# Designing a minibinder against a Sphingobacteriaceae four-helix bundle protein

The binder covers a patch of two target helices and their adjoining loops, where hydrophobic side chains lie among charged and polar ones. The target is a four-helix bundle protein from Sphingobacteriaceae, and the minibinder is 76 residues long.

Target sequence: MHNFRNLEIWKGAMDLAQILLETTRLFPVDEKFGLTSQLRRCAVSVPSNIAEGSSRSSNKEFAHFLKISLGSCFEIETQLVLAERFEYIPSDHNVKIIEQVVTLQKRITTFLKTIEAKQ

Starting binder sequence: SSSDDDDDDDDDADDPGEDVVLSPERLEEVKEYIRVYLRFNRRQGADRLTSSELRRTAKRFGISKSQARRIAREVR

The two are predicted to dock like this:
């Protein structure tokens, strides 16, 4: 039985999700059902899929959900680049948030490799 | 402790007596927008909005930078 709350990647994903949910409040109302909704969904998906994968009995299944989480991180990065291009968020804020996203991408990738090696 | 880092844009002078009248709902929207910046800045060790953040707030809500700054002081 995995205790996903002790996973550093889950803790980092939760921290990032909180920042992203708050950052999307800066987006214009016109994006409520567009970019705001998409970014919030992806932000929650990262820690949710880490947790779900950790509940599975096989490392193959865990790796599958870690790949879904990693995919959501790349979607988040793309959406943040779009948000900056539309000037929804300041560039200096965006740089700091993207640094956290990229750090989390790297941590999930490293963890995924350890899980795949156990298969 | 630093006295002047929240406002250097005197060239953005507003018309006297021309603050935009905001409904309670609109004022709360402005405050929530400001709170997002403030929470982000506090994670970075700051306790106020930058001049750029005040300009963005002003532009977003159609108010002056001075009015945005006064509302930001109320939120702090």
């Amino acid at each position: 039985m995995h205790n996903f709350r002790n996973l550093e990647i889950w803790k980092g994903a939760m921290d990032l999700a909180q920042i992203l949910l708050e950052t999307t409040r800066l987006f214009p109302v016109d994006e409520k059902f567009g970019l705001t909704s998409q970014l919030r969904r992806c932000a929650v998906s990262v820690p949710s899929n880490i947790a779900e994968g950790s509940s599975r009995s096989s490392n193959k299944e865990f790796a599958h959900f870690l790949k879904i989480s990693l995919g959501s991180c790349f979607e988040i990065e793309t959406q943040l680049v779009l948000a900056e291009r539309f000037e929804y968020i300041p560039s200096d804020h965006n740089v700091k948030i993207i640094e956290q996203v990229v750090t989390l991408q790297k941590r999930i990738t490293t963890f995924l490799k350890t899980i795949e090696a156990k298969q | 402790s630093s006295s002047d880092d929240d406002d250097d844009d005197d060239d953005d002078a507003d018309d006297p007596g021309e603050d935009v009248v905001l409904s309670p709902e609109r004022l709360e929207e402005v405050k929530e927008y400001i709170r997002v910046y403030l929470r982000f800045n506090r994670r970075q060790g700051a306790d106020r909005l930058t001049s750029s953040e005040l300009r963005r707030t002003a532009k977003r809500f159609g108010i002056s930078k001075s009015q945005a700054r006064r509302i930001a002081r109320e939120v702090r």

All structures and binding outcomes here are computed predictions, not measurements.

At the start, the binder's first helix lies against target Arg25, Leu26, Pro90, His93, Lys96 and Ile97. Its second helix reaches the loops around target Phe27 and Glu87. Each variant makes one swap in the best design so far and is compared with that design.

## 1. Swap V36F

Problem: How is the V36F variant predicted to fare against the target, compared with the starting design?

Solution: It fares far worse. Val36, in the binder's first helix, rests against target Arg25 and Leu26. With phenylalanine there, the model cannot place the binder reliably, so the new contacts are unknown. The ring may be too bulky for this spot. Val36 stays.

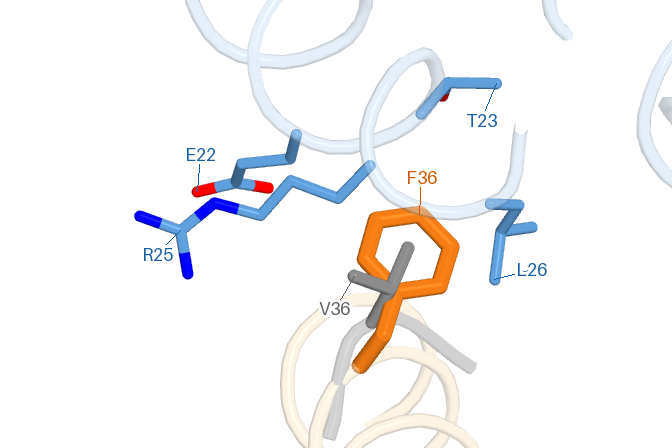
V36F near target Glu22, Thr23, Arg25 and Leu26, with the old side chain gray, the new one orange and target residues blue. These views use one predicted model apiece and draw its polar contacts as dashes; the text goes by what most predictions agree on, which may be fewer bonds.

## 2. Swap K59R

Problem: Could you check whether K59R gives the target a stronger predicted partner?

Solution: No, a roughly equivalent one. Lys59, in the binder's second helix, has no consistent contact with the target, and arginine only grazes target Glu87. Exchanging positive side chains at this margin seems to matter little, and lysine is retained.

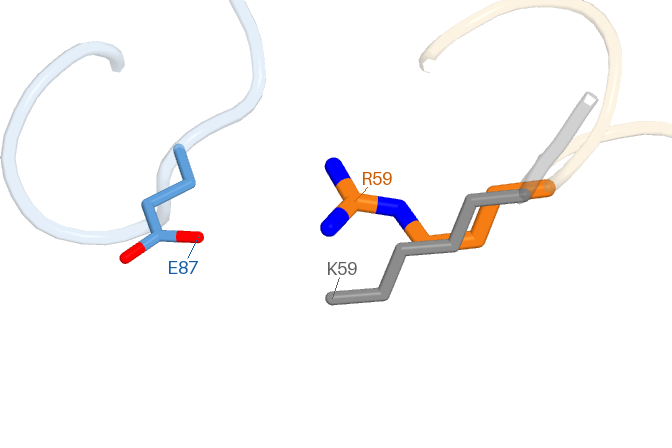
K59R beside target Glu87.

## 3. Swap Q44Y

Problem: Does the Q44Y variant outperform the best design so far in predicted binding?

Solution: Yes, it outperforms. Both glutamine and tyrosine at this first-helix position lean on target Lys96, but a ring offers a broader surface to the lysine's hydrocarbon stem. Neighbouring binder Arg43 also gains a salt bridge with target Asp15. Either change could contribute, and Q44Y is carried forward.

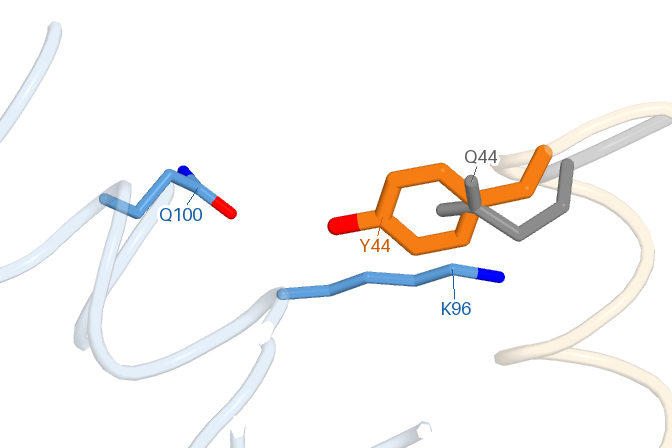
Q44Y with target Lys96 and Gln100.

## 4. Swap V36L

Problem: What effect is V36L expected to have on recognition of the target?

Solution: Recognition suffers. Leucine meets target Arg25 and Leu26 just as valine does. Elsewhere, binder Tyr44 gains a hydrogen bond to target Gln100, while binder Arg60 loses one to the backbone of target Phe27. Taken with the phenylalanine result, this suggests that larger side chains disturb the fit. Valine remains.

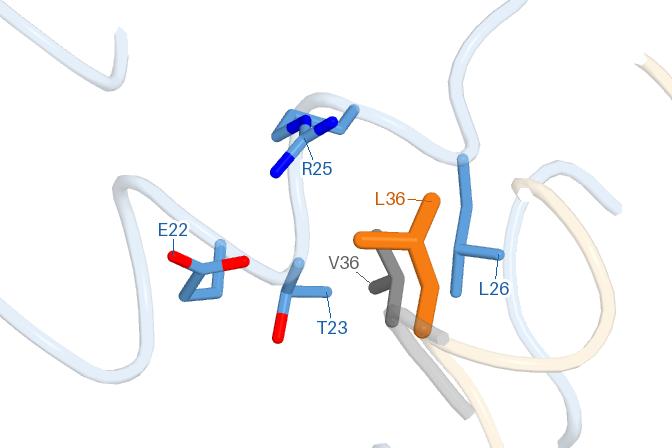
V36L near target Glu22, Thr23, Arg25 and Leu26.

## 5. Swap R43Y

Problem: Does the R43Y variant enhance predicted binding?

Solution: No, it reduces binding. Binder Arg43 forms a salt bridge with target Asp15 and lies against Ile19. Tyrosine touches both, and it joins binder Tyr44 in making new hydrogen bonds to target Gln100. A neutral ring cannot keep the salt bridge, however, and in this design the gains apparently fall short of replacing it. The swap is dropped.

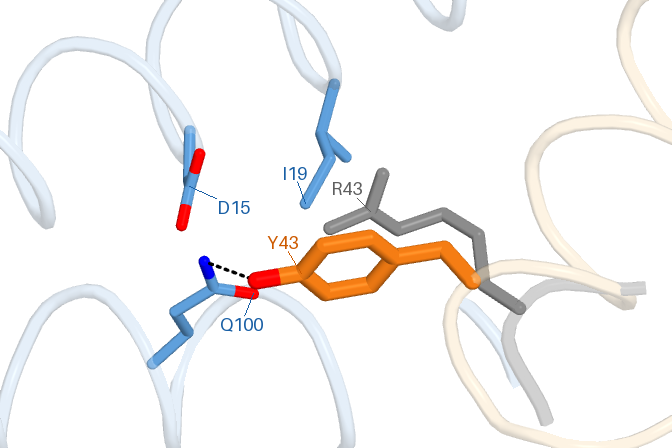
R43Y among target Asp15, Ile19 and Gln100.

## 6. Swap Y37W

Problem: How does the Y37W variant fare in the prediction?

Solution: It fares worse. Tyr37, in the binder's first helix, nestles among target Leu26, Pro90 and His93. Tryptophan reaches the same residues, and binder Tyr44 gains a hydrogen bond to target Gln100. These contacts do not explain the decline, though the larger ring may fit less comfortably. Tyr37 stays.

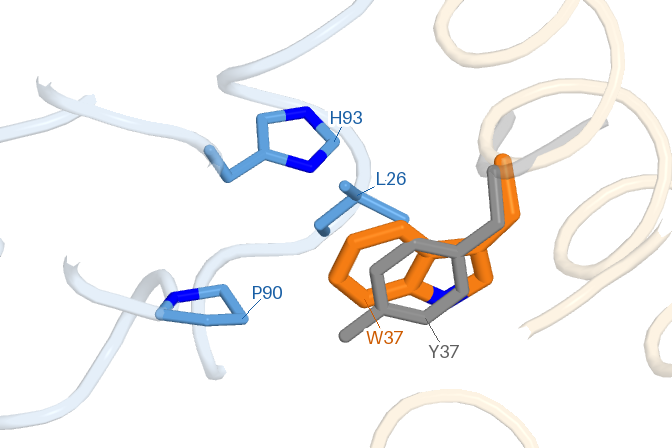
Y37W with target Leu26, Pro90 and His93.

## 7. Swap Y37V

Problem: Is Y37V expected to give the target a stronger partner?

Solution: No, a far weaker one. Valine still touches target Leu26 but loses Pro90 and His93. Binder Asn41 picks up a hydrogen bond to that histidine, while binder Glu53 comes near target Asp92, which is also negative. Tyrosine, which is kept, seems suitably sized to span a site that valine leaves partly empty.

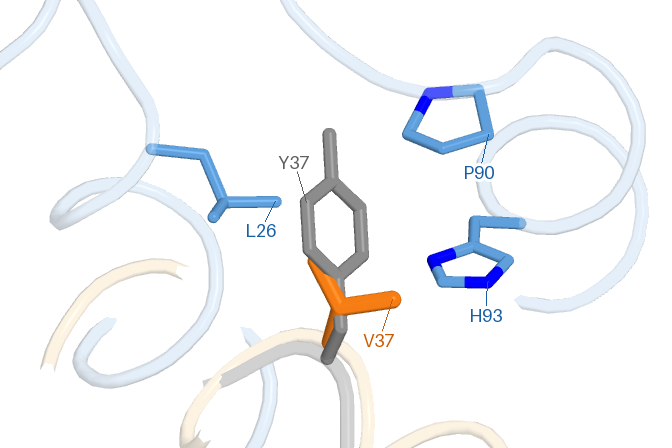
Y37V with target Leu26, Pro90 and His93.

## 8. Swap E53Q

Problem: Does the E53Q variant outperform the best design so far in modelled binding?

Solution: Yes, it does. Glu53, in the binder's second helix, hydrogen-bonds to target His93, whereas glutamine merely brushes Pro90 and His93. Elsewhere, binder Tyr44 and Thr50 gain hydrogen bonds to target Gln100 and Asp92, respectively. Binder Arg56 gives up its contact with target Pro90 and forms a salt bridge with Glu87. Removing a negative charge near Asp92 plausibly lets this region settle more favorably. E53Q is carried forward.

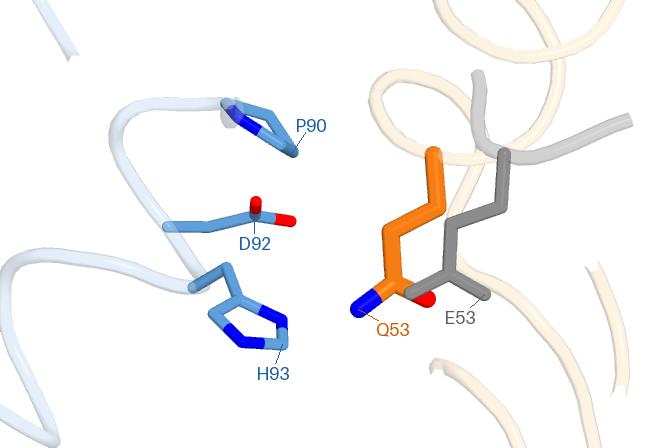
E53Q near target Pro90, Asp92 and His93.

## 9. Swap R39D

Problem: Can you explain how R39D affects predicted recognition of the target?

Solution: Recognition looks essentially the same. Arg39, in the binder's first helix, forms a salt bridge with target Glu22 but also sits near the positive Arg25. The shorter aspartate makes no lasting contact. Losing an attraction and a repulsion together may roughly cancel out. Arginine is retained.

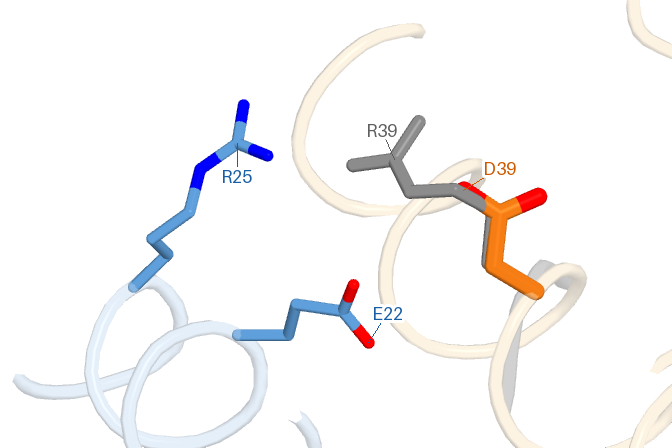
R39D near target Glu22 and Arg25.

## 10. Swap S52V

Problem: Is the S52V variant predicted to enhance binding?

Solution: No, it reduces binding. Binder Ser52 only skims target Pro90 and Asp92, while valine sits against Pro90. That added contact does not account for the loss, although a branched, nonpolar side chain may be ill suited to this polar edge. Serine stays.

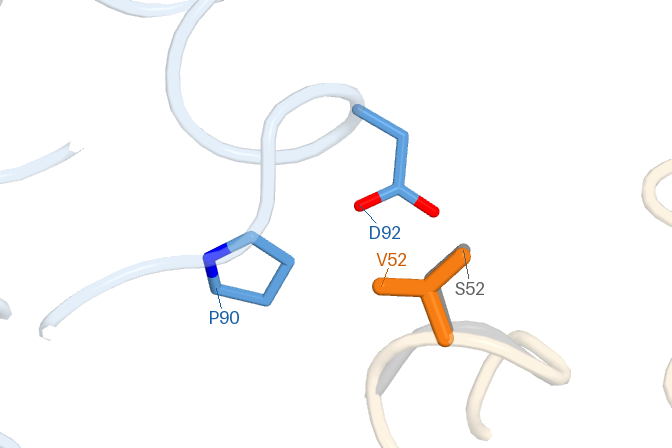
S52V beside target Pro90 and Asp92.

## 11. Swap F40Y

Problem: How is the F40Y variant expected to fare?

Solution: It fares worse. Phe40, in the binder's first helix, sits among target Ile19, His93, Lys96 and Ile97. Tyrosine keeps these neighbours and hydrogen-bonds to target Gln100. Binder Val36 and Arg56 gain contact with target Glu22 and Pro90, respectively, and binder Ser52 bonds to Asp92, but binder Tyr44 comes away from Lys96. Accommodating the hydroxyl may cost more than the new contacts return. Phe40 remains.

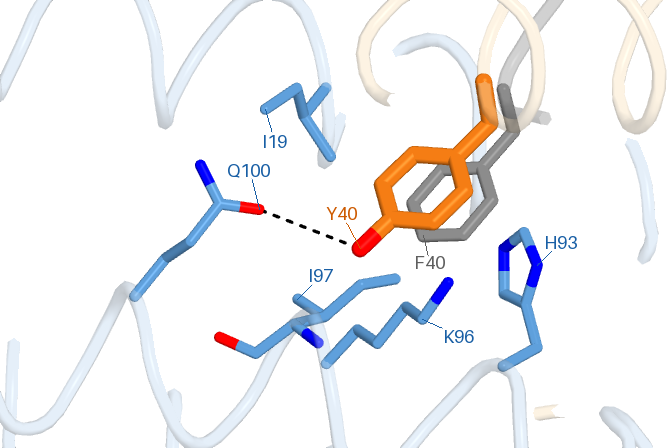
F40Y among target Ile19, His93, Lys96, Ile97 and Gln100.

## 12. Swap S52K

Problem: Does S52K give the target a stronger partner, according to the model?

Solution: No, a comparable one. Where binder Ser52 makes only glancing contact, lysine hydrogen-bonds to target Ser91 and lies along Asp92. A flexible polar side chain appears acceptable here, unlike valine, but such contacts may gain little when they compete with water. The swap is not kept.

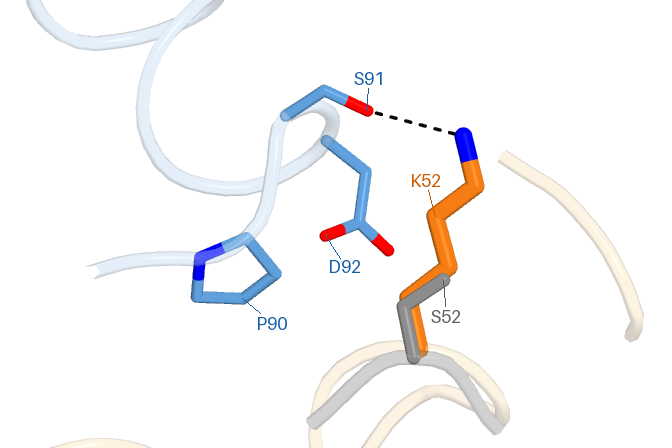
S52K near target Pro90, Ser91 and Asp92.

## 13. Swap F40M

Problem: Is the F40M variant predicted to outperform the best design so far?

Solution: No, it underperforms by a wide margin. The model finds no dependable binding arrangement, so methionine's contacts cannot be read. Although hydrophobic, its flexible chain probably cannot replace a flat, rigid ring among target Ile19, His93, Lys96 and Ile97. Phenylalanine stays.

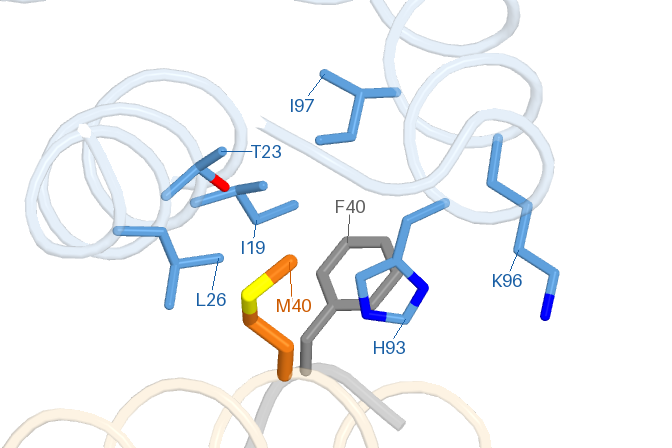
F40M near target Ile19, Thr23, Leu26, His93, Lys96 and Ile97.

## 14. Swap K59H

Problem: What does K59H do to modelled recognition of the target?

Solution: Recognition is about the same. In the best design so far, binder Lys59 now forms a salt bridge with target Glu87, and histidine loses it without finding another partner. As with the arginine variant, the position seems to contribute little. Lysine is retained.

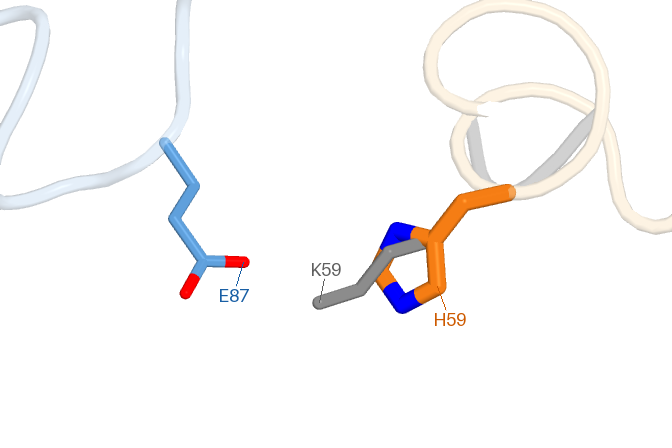
K59H beside target Glu87.

## 15. Swap R56F

Problem: Does the R56F variant enhance computed binding to the target?

Solution: Yes, it enhances binding. Arg56, in the binder's second helix, concentrates on target Glu87, with a salt bridge and a hydrogen bond to its backbone. Phenylalanine gives up those bonds and lies along Glu87, Tyr88, Ile89 and Pro90. Covering this largely nonpolar loop is probably worth more than the charge pair. R56F is carried forward.

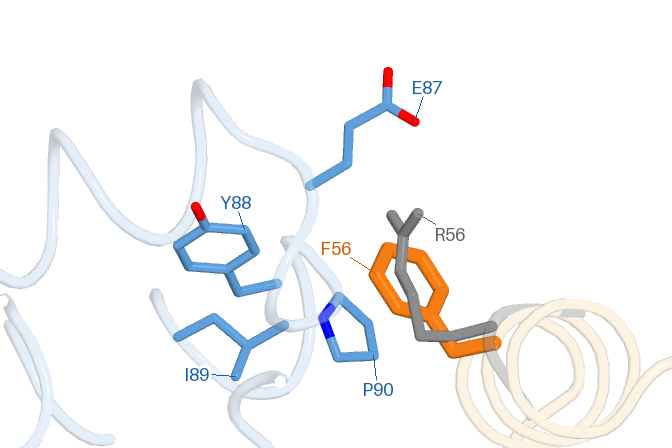
R56F with target Glu87, Tyr88, Ile89 and Pro90.

## 16. Swap R43Y

Problem: How is R43Y predicted to fare in the design that now carries E53Q and R56F?

Solution: It fares about equally. Tyrosine again trades binder Arg43's salt bridge with target Asp15 for a hydrogen bond to Gln100, while staying against Ile19. The same swap was unfavorable earlier, so its cost seems to depend on the rest of the interface, though the contacts do not show how. Arg43 stays.

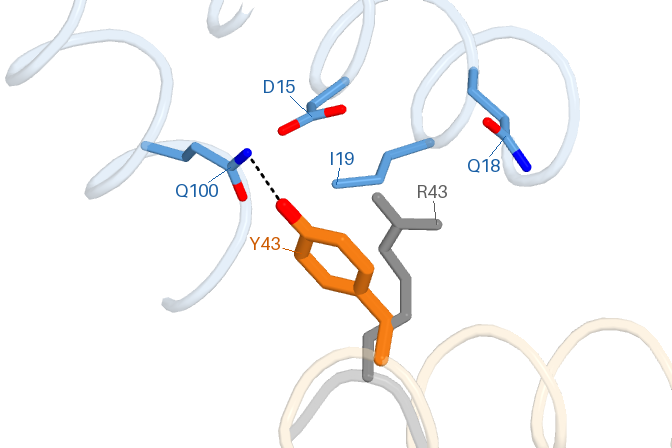
R43Y near target Asp15, Gln18, Ile19 and Gln100.

## 17. Swap F40N

Problem: Could you check whether F40N gives the target a stronger predicted partner?

Solution: No, a much weaker one. Asparagine touches only target His93, losing Ile19, Lys96 and Ile97, and binder Arg43 loses its salt bridge with target Asp15. A small polar side chain probably leaves this hydrophobic site underfilled. Phe40 is kept.

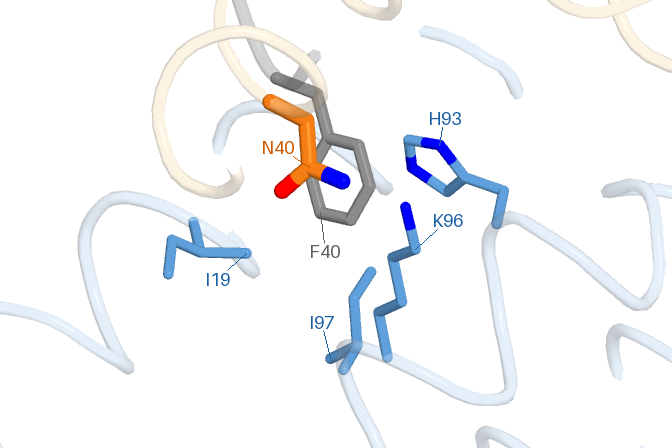
F40N among target Ile19, His93, Lys96 and Ile97.

## The final design

The best design overall combines Q44Y, E53Q and R56F. It is predicted to bind far better than the starting design, and its interface is modelled with confidence.

Final binder sequence: SSSDDDDDDDDDADDPGEDVVLSPERLEEVKEYIRVYLRFNRRYGADRLTSSQLRFTAKRFGISKSQARRIAREVR

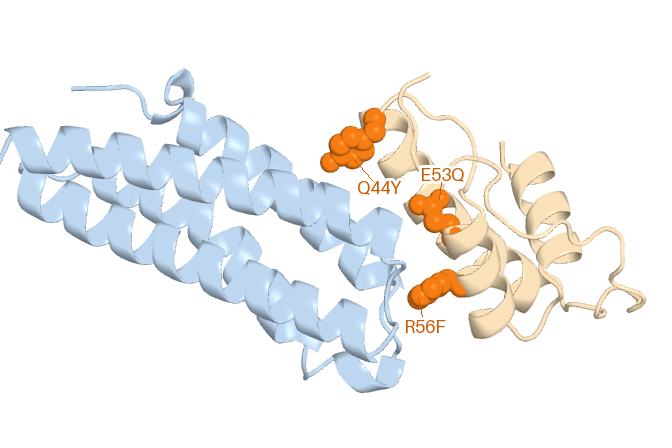
The whole final complex, with the target pale blue, the binder pale orange and the side chains that differ from the start shown as orange spheres.

## What this target wants from a binder

The predictions favor a closely fitted core on the binder's first helix: a compact valine at 36 against target Arg25 and Leu26, tyrosine at 37 spanning Leu26, Pro90 and His93, and phenylalanine at 40 among Ile19, His93, Lys96 and Ile97. Every replacement tried at these positions lowers predicted binding.

Around that core, the predictions favor aromatic rings at binder position 44, against target Lys96, and at 56, along the loop from Glu87 to Pro90. Neutral glutamine is preferred to glutamate at 53, near target Asp92. Arginine at 43, paired with target Asp15, matches or beats tyrosine. Binder positions 39 and 59 tolerate the swaps tried, even those that remove a salt bridge. Binder Glu32, Tyr33, Thr50 and Arg60 also meet the target, but their importance is untested.

The predictions argue against extra bulk at 36, a larger or much smaller side chain at 37, a hydroxyl or loss of the ring at 40, and valine at 52. Added hydrogen bonds alone are a poor guide, since several variants gain them and still have weaker predicted binding.